The starting design was a nanobody (VHH) modelled against a bacterial P-II family nitrogen regulator, where it sat across a mostly helical surface. All structures and binding effects described here were predicted by computation, and none was measured in an experiment.

Target sequence: MASSENPEAAAPAPDTDLWMVVAIIQPFRLDAVTLALEAIGGFGGMTVSDCRGFGRGKVAARLAGGPRDGDRREGTDVVDFKTKTRIDIAVAGRDQADLVVETVARAAHTGRLGDGKIFLFPLARAVRVRTSEEDERAL

Starting nanobody: EVQLVESGGGVVQPGGSLRLSCVASRIIVSEYSFAWYRQTPGNQRDWLATISPKGYIAYADSVKGRFTVSRDNAKNTVYLQMNSLRPEDTALYYCRDVWDGYWGQGTLVTVSS

Residues are numbered sequentially along each chain, without an antibody numbering scheme. The binder's CDR2 loop lay along the target helix running through D95 to R106. There, binder S52 and the backbone of K54 hydrogen-bonded to target E102, while binder Y56 rested against target D98, L99 and E102. In CDR1, the backbone of binder E31 hydrogen-bonded to target R106.

On the adjoining target segment, binder Y37 hydrogen-bonded to the backbone of target A39, and binder W47 and T50 to that of target I40. From CDR3, binder V98 covered target A39 and I40, and binder W99 lay against target A36, R106 and A107. Each mutant was made from, and compared with, the best design so far, called the working design.

## Mutant 1: I57T

I57T, in CDR2, was predicted to leave binding about the same and was not kept. The isoleucine only grazed target D95, and the smaller, polar threonine grazed target D95 and Q96. With so little contact, there was probably little to lose.

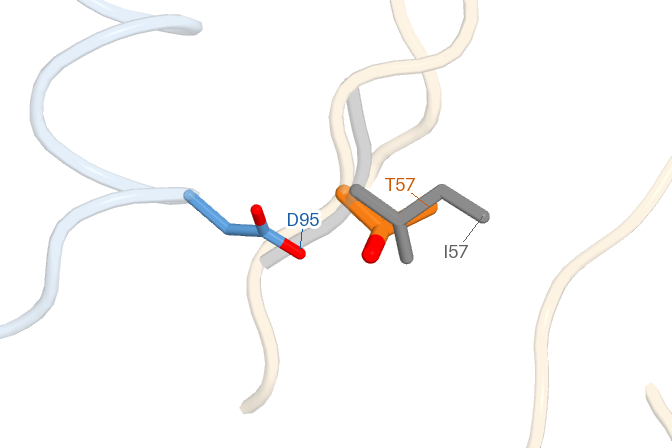
I57T beside target D95, with the old side chain in gray, the new one in orange and the target in blue. In every panel, a dashed line is a polar contact in that particular model; only those that persist from model to model count as bonds in the text.

## Mutant 2: A58L

A58L, also in CDR2, was predicted to weaken binding and was discarded. The alanine's methyl group had rested against target Q96, whereas the leucine mutant could not be placed reliably on the target. The larger side chain may have needed more room than this spot offered.

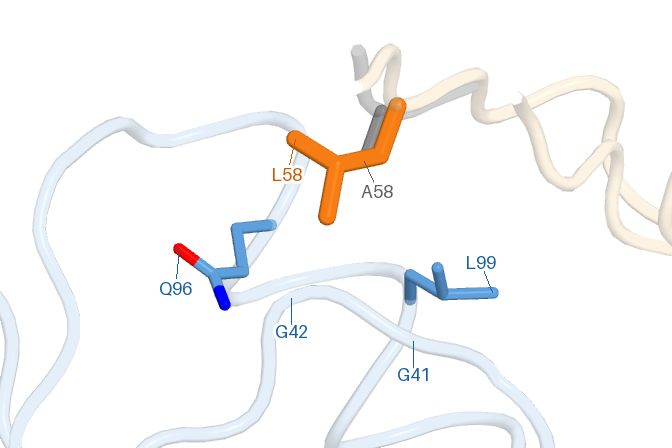
A58L with target G41, G42, Q96 and L99.

## Mutant 3: R96W

A less stable complex was predicted for R96W, at the base of the binder's CDR3, so arginine stayed. It had made only glancing contact with target A39, and the mutant gave no dependable binding arrangement. That faint contact does not explain the loss, although a bulky indole might have disturbed the loop.

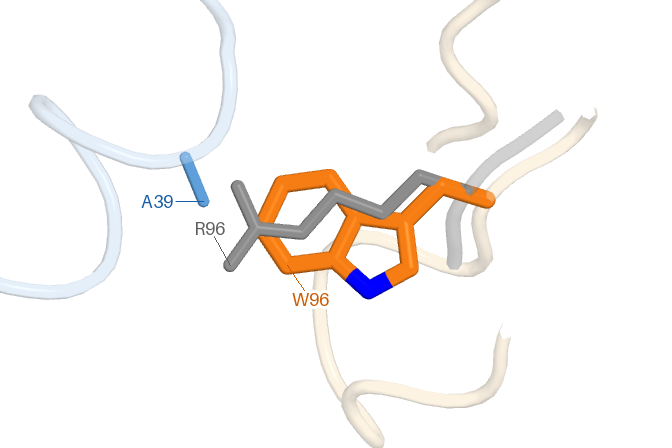
Binder mutation R96W near target A39.

## Mutant 4: I57H

I57H made no appreciable difference to predicted binding, and isoleucine remained. Like threonine, histidine brushed target Q96 as well as D95 without settling against either. Tolerance of such different side chains suggested that binder position 57 lay at the margin of the interface.

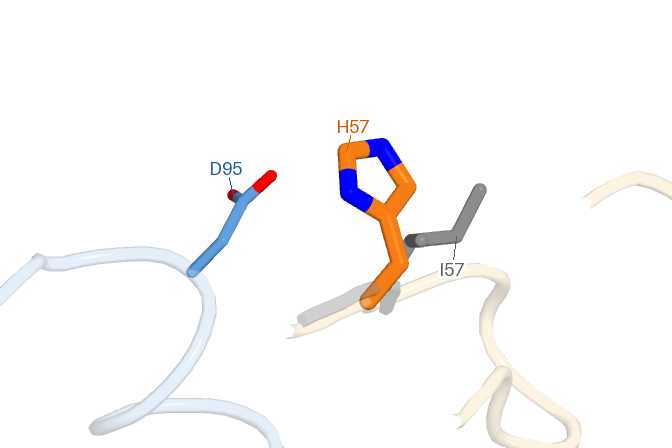
I57H beside target D95.

## Mutant 5: S52A

The CDR2 mutation S52A was predicted to weaken binding greatly and was rejected. Serine had hydrogen-bonded to target E102, and with alanine the model found no convincing placement for the binder. Because the two residues differ only by a hydroxyl, its bond to the glutamate was probably an anchor of the interface.

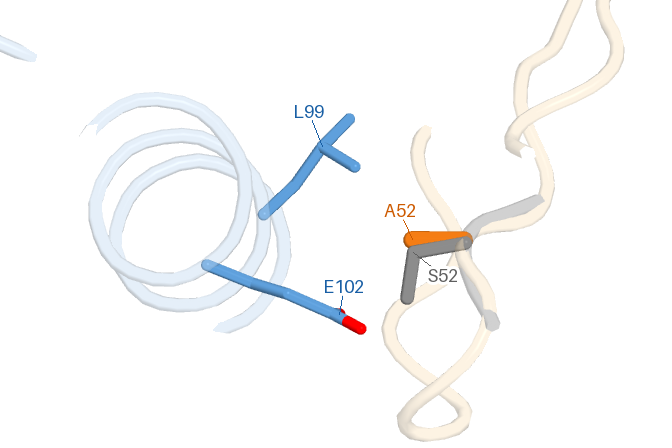
S52A laid onto the working design's pose, with target L99 and E102.

## Mutant 6: Y56E

Y56E, in CDR2, was predicted to destabilize the complex severely, so tyrosine was retained. Its ring had lain across target D98, L99 and E102, while the mutant's position on the target was uncertain. Glutamate probably carried a double cost, removing a broad packing surface and bringing negative charge toward an acidic patch.

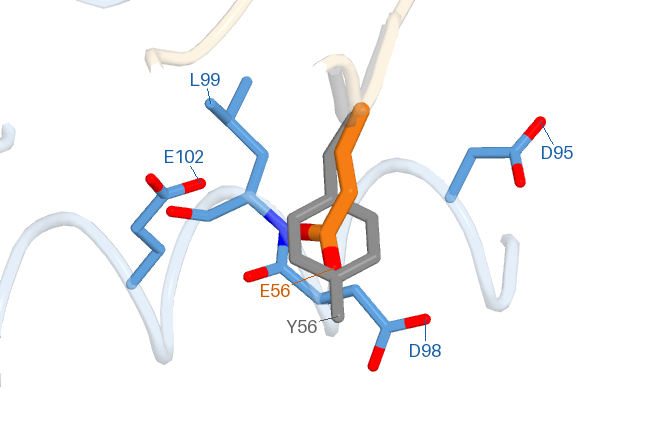
Y56E laid onto the working design's pose, with target D95, D98, L99 and E102.

## Mutant 7: Y32F

Weaker binding was predicted for Y32F, which removed a hydroxyl from CDR1, and the mutation was dropped. Both rings only skimmed target R106, and binder P53 even gained contact with target E102. The contacts leave this result unexplained.

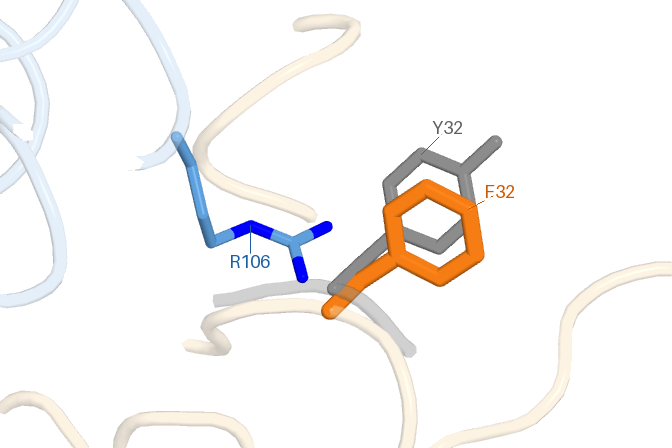
Y32F near target R106.

## Mutant 8: Y56W

Y56W was predicted to weaken binding and was set aside. Where tyrosine had fitted against target D98, L99 and E102, tryptophan yielded no trustworthy model of the complex. Aromatic character alone was apparently insufficient, and the size of the ring or the tyrosine hydroxyl may also have mattered.

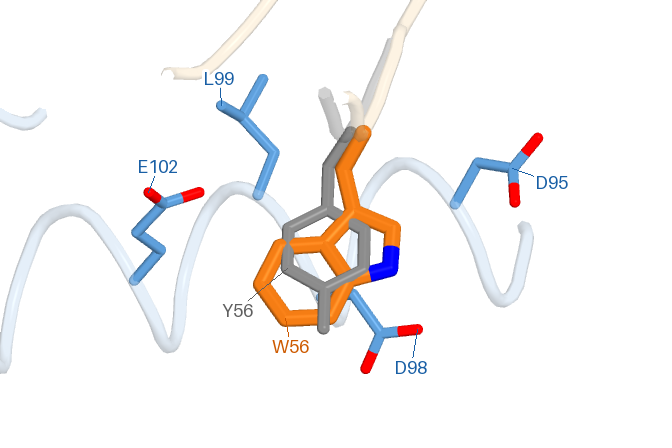
Y56W with target D95, D98, L99 and E102.

## Mutant 9: A58G

A58G was predicted to strengthen binding and entered the working design. Alanine had pressed against target Q96, whereas glycine made only light contact with target Q96 and L99. Together with the leucine result, this suggested a crowded spot where removing the methyl let CDR2 sit more comfortably on the helix. Glycine's greater backbone freedom could also have helped.

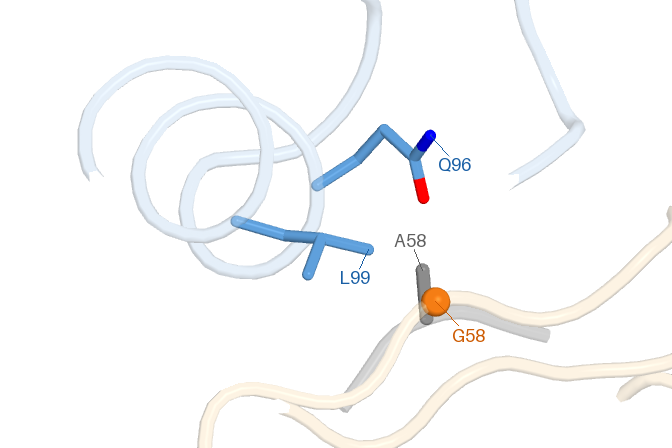
A58G with target Q96 and L99.

## Mutant 10: I57T

Beside the new G58, I57T left predicted binding essentially unchanged and was not adopted. Threonine now hydrogen-bonded to target D95, replacing the isoleucine's faint contacts with target D95 and Q96. A hydrogen bond at the edge of an interface competes with water, which may be why this one brought no clear benefit.

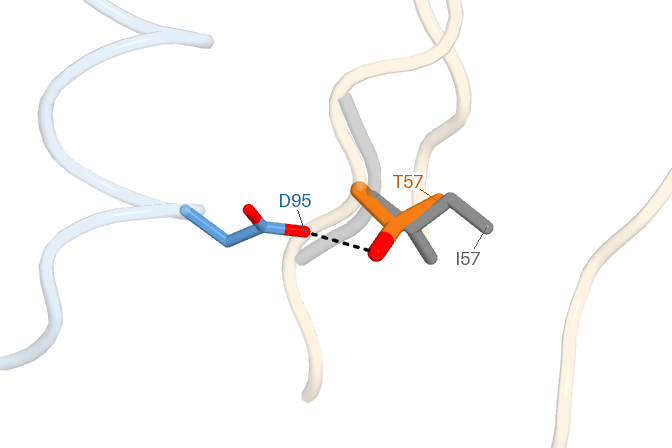
I57T with target D95.

## Mutant 11: S33F

The CDR1 mutation S33F was predicted to stabilize the complex and was carried forward with A58G. Serine had made no consistent contact, but phenylalanine reached target I40, L99, E102, T103 and R106. Binder P53 also came to rest against target R106, while the backbone of binder E31 lost its hydrogen bond to that arginine.

The ring probably filled vacant space between the target helices. Isoleucine and leucine offer nonpolar surface there, as do the threonine methyl and the carbon stems of glutamate and arginine. Covering that surface appeared to outweigh the lost bond.

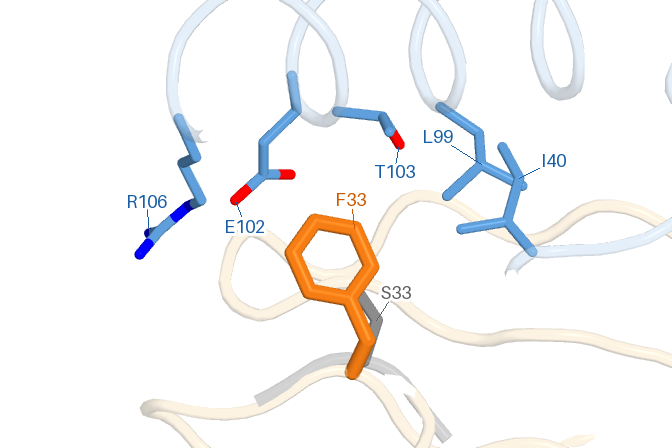
S33F with target I40, L99, E102, T103 and R106.

## Mutant 12: W99F

Stronger binding was predicted for W99F, in the binder's CDR3, and it joined A58G and S33F in the working design. Tryptophan had contacted target A36, R106 and A107. Phenylalanine kept target A36 and shifted onto A39 and I40, while binder V98 gave up its contact with target I40. The smaller, wholly nonpolar ring may have matched this hydrophobic patch better, especially with binder F33 already lying against target R106.

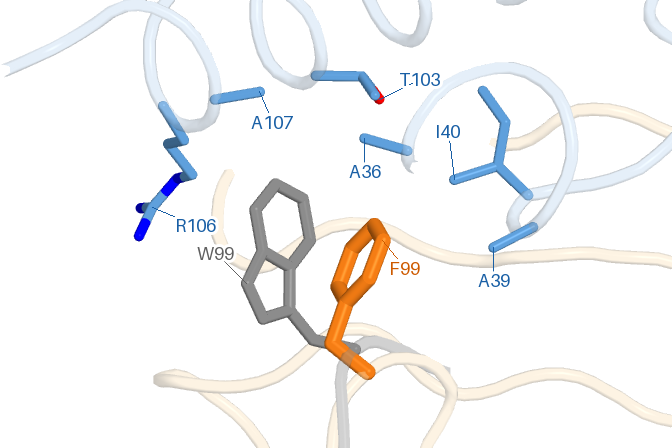
Binder mutation W99F with target A36, A39, I40, T103, R106 and A107.

## Mutant 13: Y56L

Y56L was predicted to destabilize the complex and was not kept. Leucine contacted target D98 and L99, just as tyrosine did at this stage, but the interface shifted elsewhere. Binder F33 lost target I40 and L99, and binder P53 lost target R106.

In exchange, binder F99 reached target R106, and starting contacts that had lapsed returned: the hydrogen bond from binder Y37 to the target A39 backbone, and the packing of binder W47 against target I40. The tyrosine may therefore have helped to set the angle of the whole binder.

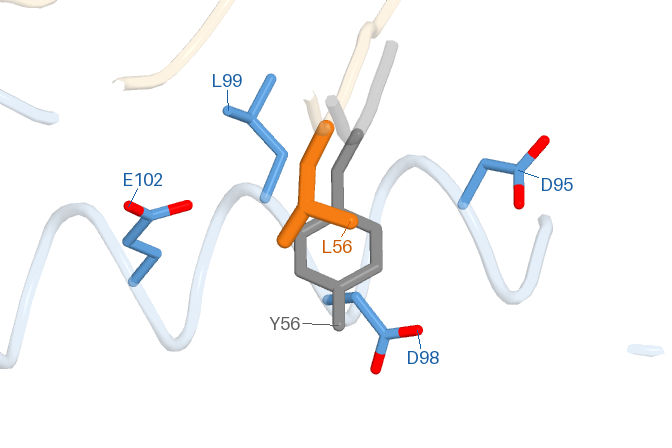
Y56L with target D95, D98, L99 and E102.

## Mutant 14: Y56V

With Y56V, binding was predicted to weaken, and tyrosine again stayed. Valine touched target D95 in addition to D98 and L99. The Y37 and W47 contacts of the binder returned, as did its E31 backbone bond to target R106. However, binder F33 lost target I40, binder P53 lost target R106, and binder F99 lost target A39. A short, branched side chain apparently could not support the same fit as the flat tyrosine ring.

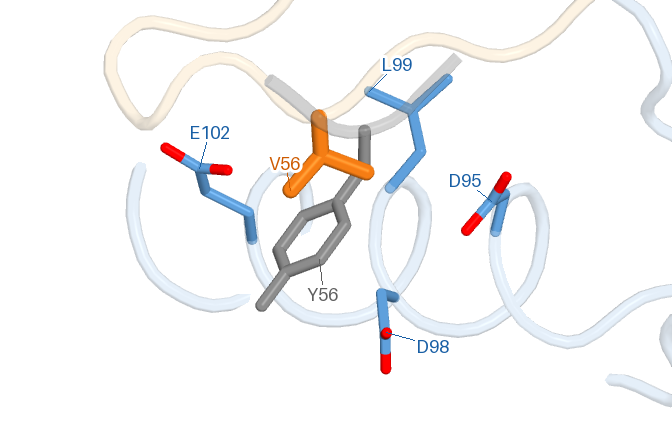
Y56V with target D95, D98, L99 and E102.

## Mutant 15: I57T

Added to S33F+A58G+W99F, I57T was predicted to be roughly neutral for binding, so the working design stood. Light contacts with target D95, Q96 and L99 gave way to a hydrogen bond between the backbones of binder T57 and target Q96. That bond did not use the threonine side chain, consistent with a position where side-chain identity mattered little.

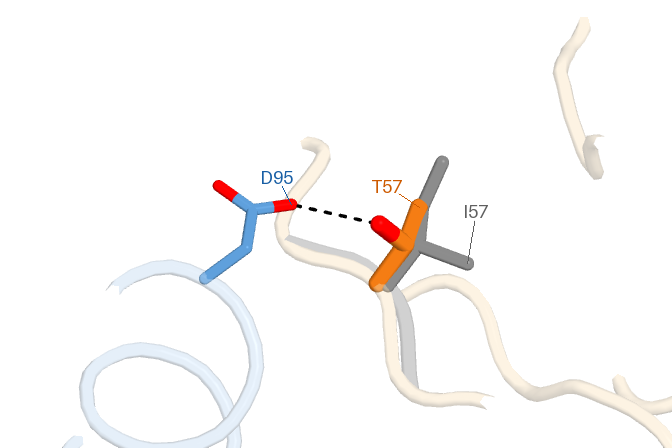
I57T near target D95.

## Mutant 16: Y59R

The predicted stability of the complex hardly moved with Y59R, in CDR2, and the mutation was left out. Tyrosine and arginine each made only marginal contact with target Q96. Although the target helix carries acidic residues, the added positive charge seemingly found no partner from this position.

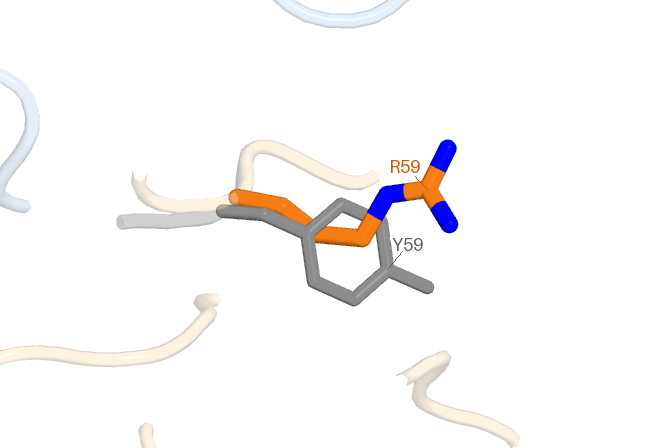
Y59R, with no target residue close enough to be drawn.

## Mutant 17: F33Q

F33Q was predicted to weaken binding sharply and was rejected. Glutamine hydrogen-bonded to target T103 but gave up the ring's packing across target I40, L99, E102, T103 and R106. Binder T50 also lost its bond to the target I40 backbone, and binder F99 slipped off target A39 and I40. The returning contacts of binder E31, Y37 and W47 did not compensate. A flexible, polar amide was probably a poor substitute for a ring in this largely nonpolar space.

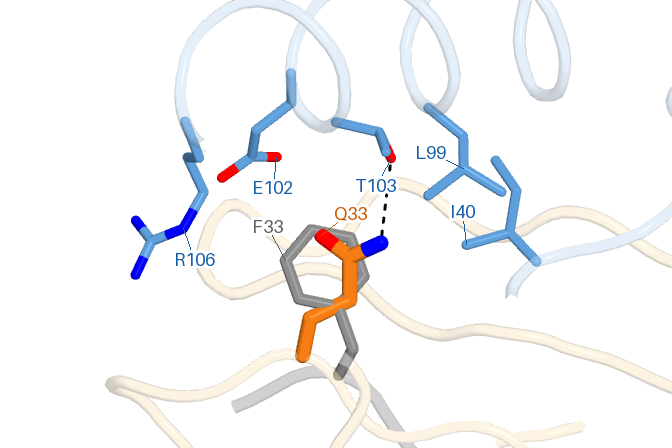
F33Q with target I40, L99, E102, T103 and R106.

## Mutant 18: F33I

The complex was predicted to be less stable with F33I, so phenylalanine was retained. Isoleucine reached target T103 and R106 but no longer covered target I40, L99 or E102. Binder F99 again lost target A39 and I40, while the contacts of binder E31, Y37 and W47 returned. The loss was milder than with glutamine, suggesting that hydrophobicity helped but that spanning the helices took the ring's reach.

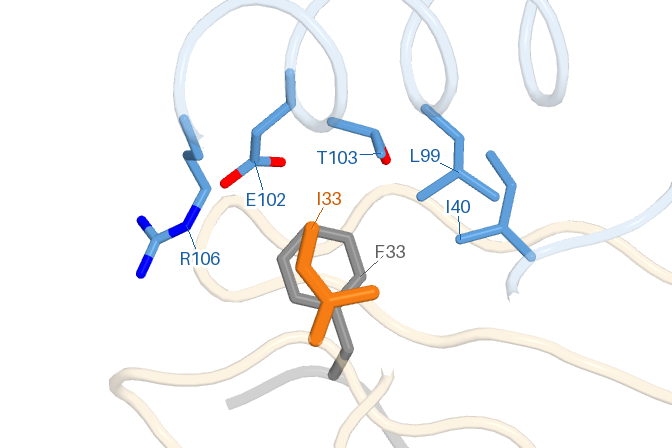
F33I with target I40, L99, E102, T103 and R106.

## The resulting design

The best design overall was S33F+A58G+W99F. It was predicted to bind far more strongly than the starting nanobody, and its interface was modelled with confidence. That model also showed a salt bridge between binder K64 and target E136, whose contribution no mutant tested.

Final nanobody: EVQLVESGGGVVQPGGSLRLSCVASRIIVSEYFFAWYRQTPGNQRDWLATISPKGYIGYADSVKGRFTVSRDNAKNTVYLQMNSLRPEDTALYYCRDVFDGYWGQGTLVTVSS

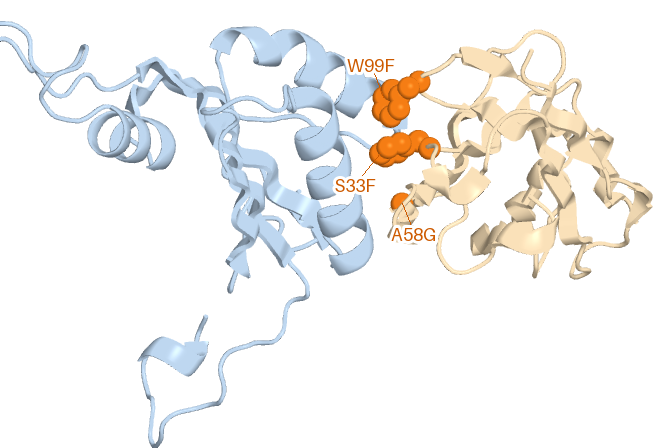
The whole final complex, with the target in pale blue, the binder in pale orange and the side chains changed by S33F+A58G+W99F as orange spheres.

## What this target wants from a binder

The predictions favored well-fitted nonpolar packing between the target helices, held in place by specific hydrogen bonds. Phenylalanine at binder position 33 bridged target I40 and the helix face from L99 to R106, and phenylalanine at binder position 99 covered target A36, A39 and I40. In CDR2, the favored residues were serine at 52 to bond with target E102, tyrosine at 56 to lie over target D98 and L99, and glycine at 58 close to target Q96. Binder W47 and T50 bonded to the target I40 backbone, and the binder K54 backbone to target E102, though these positions were never varied.

The predictions disfavored removing the hydroxyl at binder position 52 or 32, adding bulk at 58, placing tryptophan at 96, or exchanging the ring at 33 for a polar or smaller side chain. Every replacement tried at 56 was predicted to weaken binding, most of all glutamate beside the target's acidic patch. Binder positions 57 and 59 tolerated the changes tried but offered no predicted gain, even when a new hydrogen bond formed at 57.